# Reshaping a nanobody's loops against a pneumococcal protein

The starting design is a nanobody that sets all three CDR loops against UPF0473 protein SP70585_0254 from Streptococcus pneumoniae.

Target sequence: MSHDHNHDHEERELITLVDEQGNETLFEILLTIDGKEEFGKNYVLLVPVNAEEDEDGQVEIQAYSFIENEDGTEGELQPIPEDSEDEWNMIEEVFNSFMEE

Starting design: QVQLVESGGALVQPGGSLRLSCAASGFRFRLFPMRWYRQAPGKEREWVAAIGWIGAKTTYEDSVKGRFTISRDDARNTVYLQMNSLKPEDTAVYYCAAKVVLRIIGAHSDDSPLHWGQGTQVTVSS

Every structure and every shift in binding described here is computed, not measured. Numbering runs sequentially along each chain rather than following an antibody scheme.

In CDR3, the binder's V101, R103 and I105 form backbone hydrogen bonds along a target strand at V59 and I61, while binder L102 and I104 reach F95 on a target helix. CDR1 covers target F98 and M99, with its R28 and R30 forming salt bridges to target E101 and E28, respectively. CDR2 rests against target V47, A51 and V59.

Each mutant is compared with the parent sequence, meaning the best design so far.

## V100N

Q: What happens when a CDR3 valine becomes asparagine?

A: V100N greatly improves predicted binding and joins the parent sequence. The valine has no lasting target contact, and the asparagine only grazes target M99. Binder R30 also gains a salt bridge to target E10, but the contacts do not readily explain so large an effect.

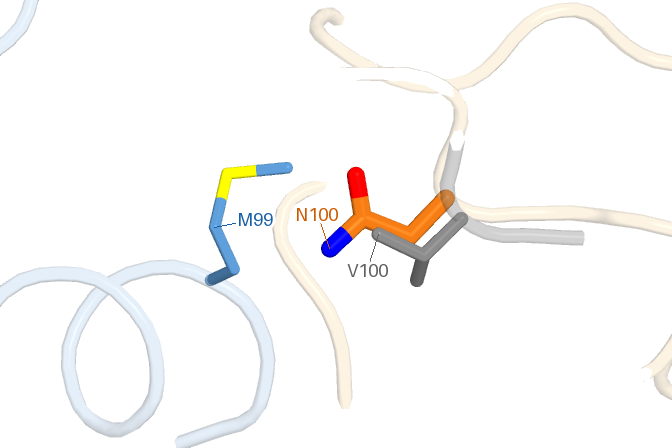
V100N beside target M99, with the old side chain gray, the new one orange and the target blue. These views use one predicted model apiece and draw its polar contacts as dashes; the text goes by what most predictions agree on, which may be fewer bonds.

## H108S

Q: How does serine compare with histidine further along CDR3?

A: With H108S, predicted binding is reduced, so histidine stays. Its backbone hydrogen bond with target E92 dwindles to a faint touch, which may loosen the loop on the helix. Binder R28 picks up contacts with target H9 and E101, while binder R30 loses its bridge to target E10.

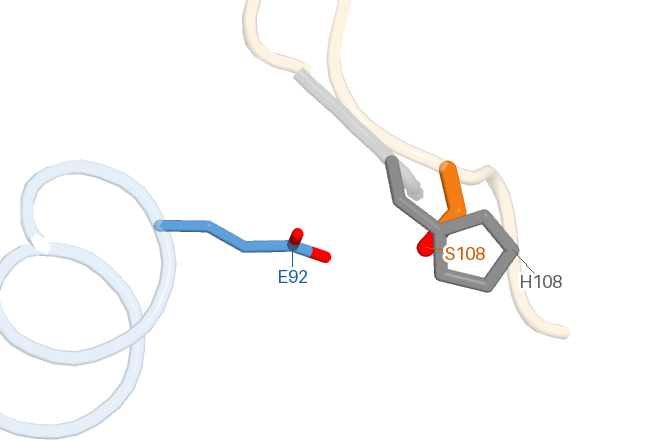
H108S next to target E92.

## R28V/P33D

Q: What do valine and aspartate do in CDR1?

A: R28V/P33D is far more likely to bind, by the model, and both changes carry forward. Valine gives up arginine's salt bridges to target E10 and E101, yet still lies against target F98 and M99 and keeps the backbone bond to M99. A compact nonpolar side chain plausibly suits that greasy patch.

Proline only brushes target E53, and aspartate puts a like charge near it, with no obvious benefit. Binder F32 gains contact with target E100. Neither change can be credited alone.

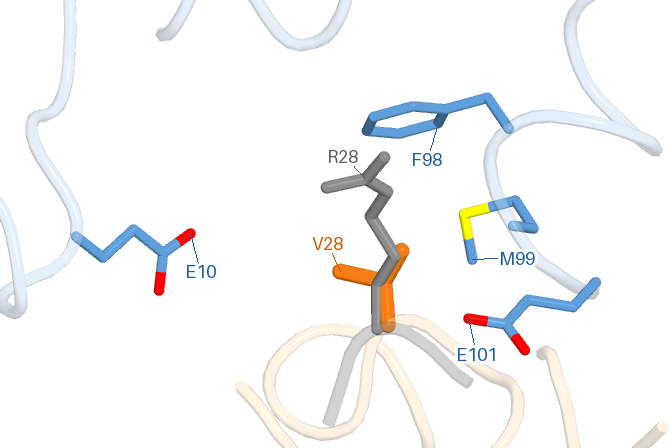
R28V among target E10, F98, M99 and E101.

## F32W/I54L

Q: What comes of a larger ring in CDR1 and a leucine in CDR2?

A: F32W/I54L leaves predicted binding essentially unchanged and is not kept. Tryptophan covers target M99 and E100 as phenylalanine does, adding a hydrogen bond to the M99 backbone. Binder position 54 trades a glancing contact with target V49 for equally faint ones with R12 and E28. Binder V2, F27 and V28 each lose some packing, perhaps offsetting the new bond.

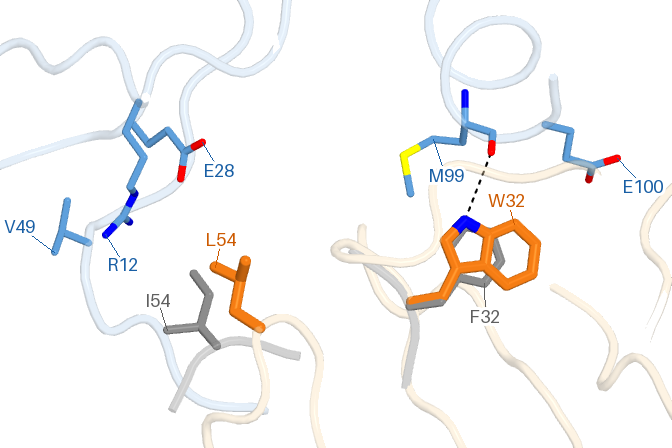
F32W/I54L with target R12, E28, V49, M99 and E100.

## G52T/G55N

Q: What if two CDR2 glycines acquire polar side chains?

A: Predicted binding is improved with G52T/G55N, which becomes the parent sequence. Neither glycine holds a steady contact. Threonine now rests on target E53, and asparagine just reaches target E52. Small, neutral polar groups probably fill space beside this acidic loop while remaining comfortable in water.

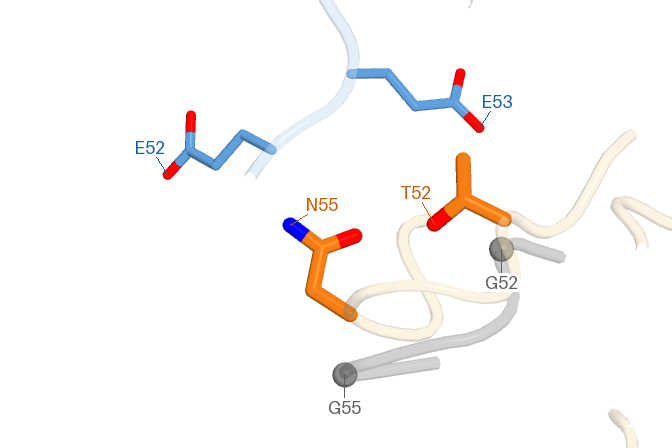
G52T/G55N alongside target E52 and E53.

## G26K/R103N

Q: Does it matter if CDR1 gains a positive charge and CDR3 gives one up?

A: G26K/R103N is about as likely to bind, by the model, and the parent sequence stands. Lysine retains glycine's backbone bond to target E101 and adds packing there. Asparagine keeps arginine's backbone bonds to target V59 and I61 and hydrogen-bonds to target Q58. The backbone may matter more than the side chain at binder position 103.

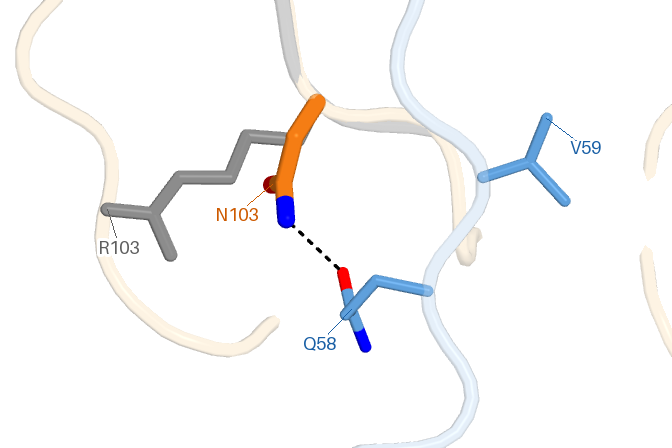
R103N near target Q58 and V59.

## R30N/N100S

Q: How does the binder respond to shorter side chains at 30 and 100?

A: R30N/N100S reduces predicted binding and is set aside. The salt bridge to target E28 disappears, leaving binder N30 without a steady partner. At position 100, asparagine skims target F95 and M99, whereas serine skims only M99. The missing charge pair is a plausible cause, but V100N shows that position 100 matters too.

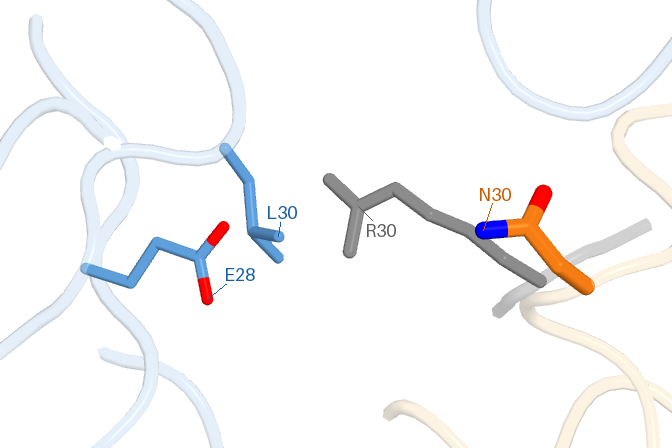
R30N facing target E28 and L30.

## F27L/G106Q

Q: What about leucine in CDR1 with glutamine in CDR3?

A: Predicted binding is about the same for F27L/G106Q, so neither change is adopted. Phenylalanine sits against target E100, while leucine makes only light contact with target M99 and E100. Glutamine settles onto target W88, which glycine hardly reaches, but binder I105 loses its backbone bond to target I61. Gains and losses may cancel.

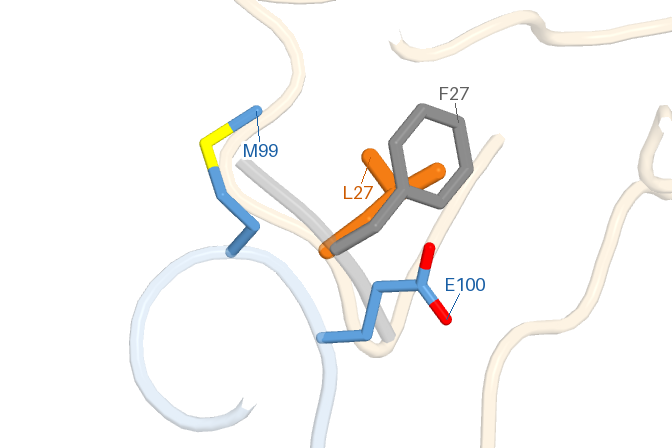
F27L beside target M99 and E100.

## D33S/I54L

Q: What follows when serine replaces the aspartate, together with leucine at 54?

A: By the model, D33S/I54L is less likely to bind, and the parent sequence is retained. Serine turns a like-charge encounter with target E53 into a hydrogen bond. Leucine lies along target V49, N50 and A51, where isoleucine touches A51 and V59. Binder L31 loses target F98 and binder Q1 loses its backbone bond to target E101, yet salt bridges form elsewhere. These mixed contacts do not clearly explain the decline.

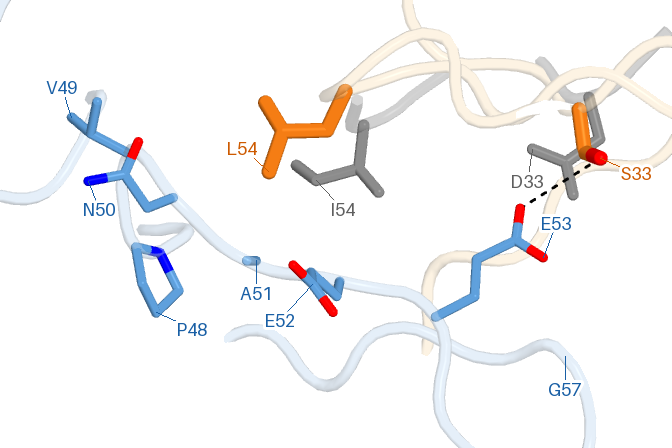
D33S/I54L with target residues P48 through E53 and G57.

## I54Y/I105N

Q: How do tyrosine and asparagine fare in place of two isoleucines?

A: I54Y/I105N slightly reduces predicted binding and is left behind. Tyrosine exchanges target A51 and V59 for V49 and N50, bonding to the N50 backbone. Asparagine meets target W88, abandoning isoleucine's packing on target E60 and backbone bond to I61. Binder T52 also comes off target E53, which may contribute.

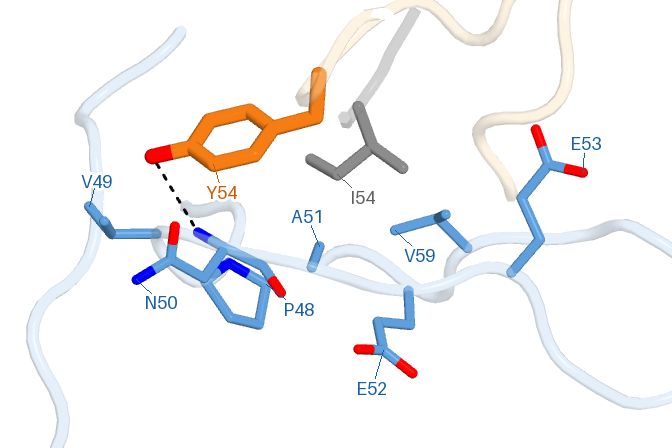
I54Y with target residues P48 through E53 and V59.

## W53I/S109G

Q: What is the effect of trimming side chains in CDR2 and CDR3?

A: W53I/S109G slightly improves predicted binding, and both changes enter the parent sequence. Isoleucine contacts target V59 just as tryptophan does, suggesting that a smaller hydrophobic group suffices. Glycine drops serine's faint contact with target E92, and binder I54 leaves target V59. Nothing here clearly accounts for the small gain.

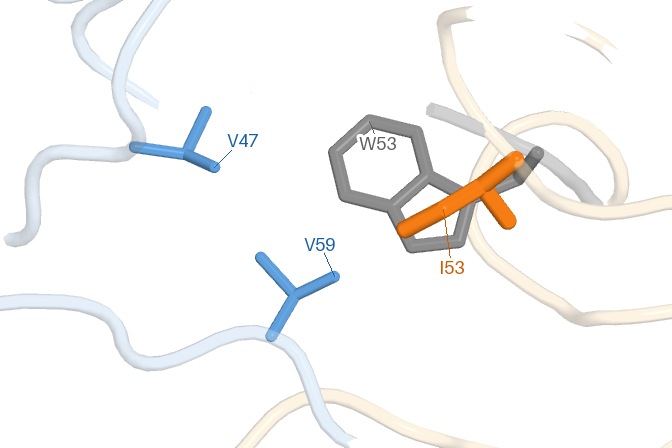
W53I near target V47 and V59.

## V101S/L102Q

Q: What if two neighboring hydrophobic residues in CDR3 turn polar?

A: Predicted binding is sharply reduced by V101S/L102Q, so neither change survives. Serine keeps valine's backbone bond to target V59 and adds a hydrogen bond to the target's G57 backbone. Glutamine still meets target V59, I61 and F95 but loses leucine's contact with M99. Placing an amide among these nonpolar residues is probably costly, although the two changes are not tested separately.

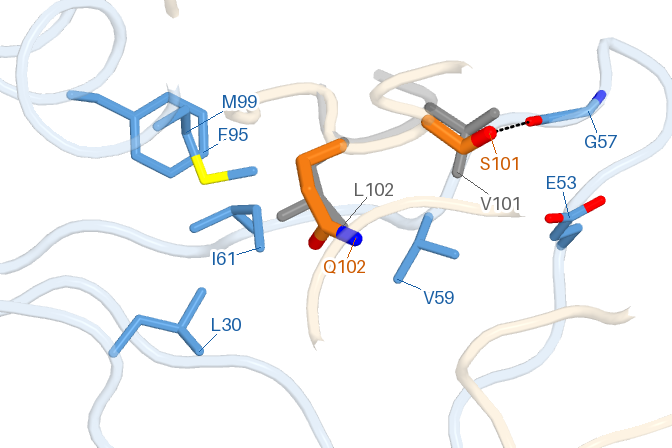
V101S/L102Q among target L30, E53, G57, V59, I61, F95 and M99.

## T52G

Q: What happens when position 52 alone returns to glycine?

A: T52G makes the nanobody less likely to bind, by the model, and threonine remains. Glycine scarcely reaches target E53, against which threonine rests, and neighboring binder I53 loses target V59. This single change supports a contribution from threonine itself, perhaps through seating CDR2 on the target loop.

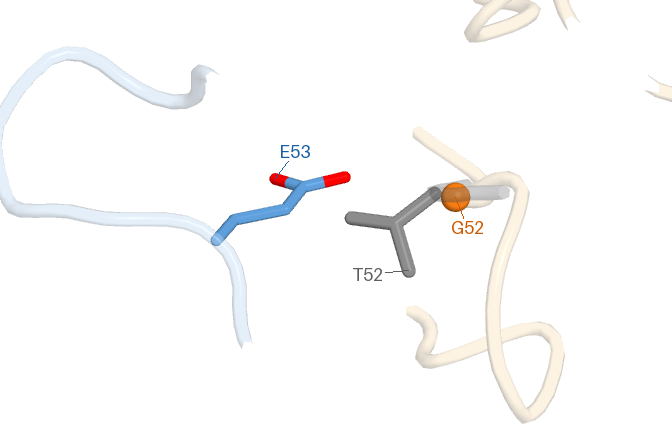
T52G beside target E53.

## N55L/I105R

Q: How do leucine in CDR2 and arginine in CDR3 work together?

A: With N55L/I105R, predicted binding is roughly unchanged, and the parent sequence stays. Leucine replaces asparagine's hydrogen bond to the target's A51 backbone with packing on N50 and E52. Arginine gives up isoleucine's contacts with target E60 and I61 for a salt bridge to E82 and packing on W88. The new contacts appear merely to compensate for the old.

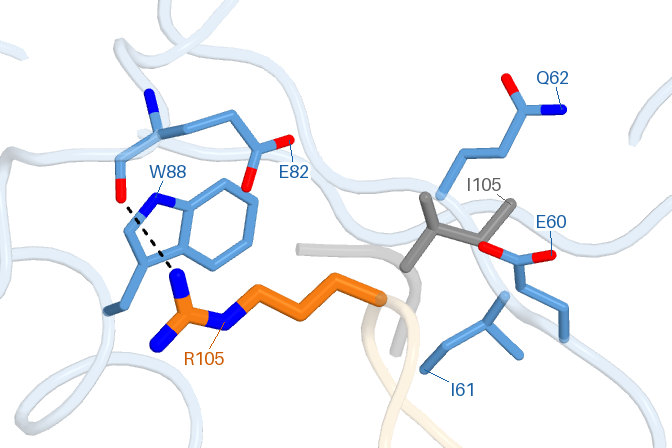
I105R with target E60, I61, Q62, E82 and W88.

## G26Y/F27H

Q: What do tyrosine and histidine bring to the start of CDR1?

A: G26Y/F27H greatly reduces predicted binding and is not carried forward. Tyrosine loses glycine's backbone bond to target E101. Histidine meets target H7, F98 and E101 instead of phenylalanine's partner, E100. Binder V28 also loses its backbone bond to target M99. Since lysine at 26 and leucine at 27 are tolerated in other mutants, this particular pair may pull CDR1 out of alignment with the target's tail.

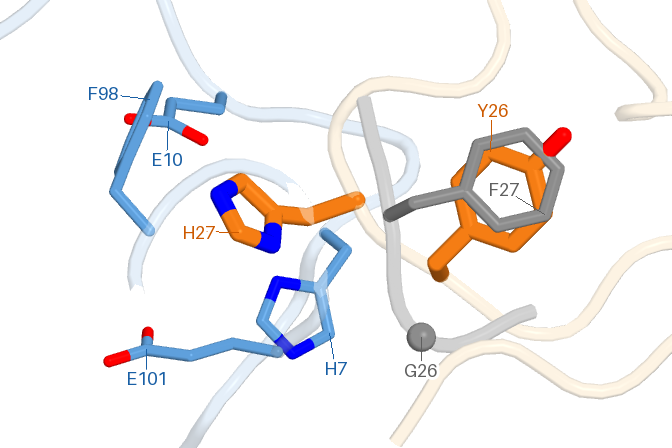
G26Y/F27H with target H7, E10, F98 and E101, the old binder overlaid on the new pose.

## The resulting design

The best design is V100N/R28V/P33D/G52T/G55N/W53I/S109G. Its predicted binding is greatly improved over the start, and its interface is modelled with confidence.

Final sequence: QVQLVESGGALVQPGGSLRLSCAASGFVFRLFDMRWYRQAPGKEREWVAAITIINAKTTYEDSVKGRFTISRDDARNTVYLQMNSLKPEDTAVYYCAAKNVLRIIGAHGDDSPLHWGQGTQVTVSS

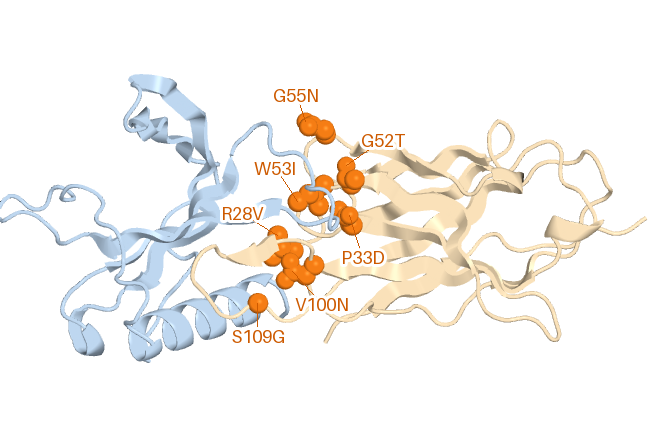
The final complex, with the target pale blue, the binder pale orange and side chains that differ from the start as orange spheres.

## What this target wants

The predictions favor a CDR3 whose backbone at 101, 103 and 105 pairs with the target strand, with hydrophobic L102 and I104 against target I61 and F95. They also prefer asparagine at binder position 100, despite its light contacts, and histidine over serine at 108.

In CDR1, they favor nonpolar V28, L31 and F32 around target M99, plus a positive R30 facing target E28. In CDR2, threonine at 52 suits target E53, and isoleucine at 53 is enough for target V59.

By the model, the things to avoid are making binder 101 and 102 polar together, pairing tyrosine at 26 with histidine at 27, and removing the side chain at 52. Extra hydrogen bonds and salt bridges do not reliably improve predicted binding.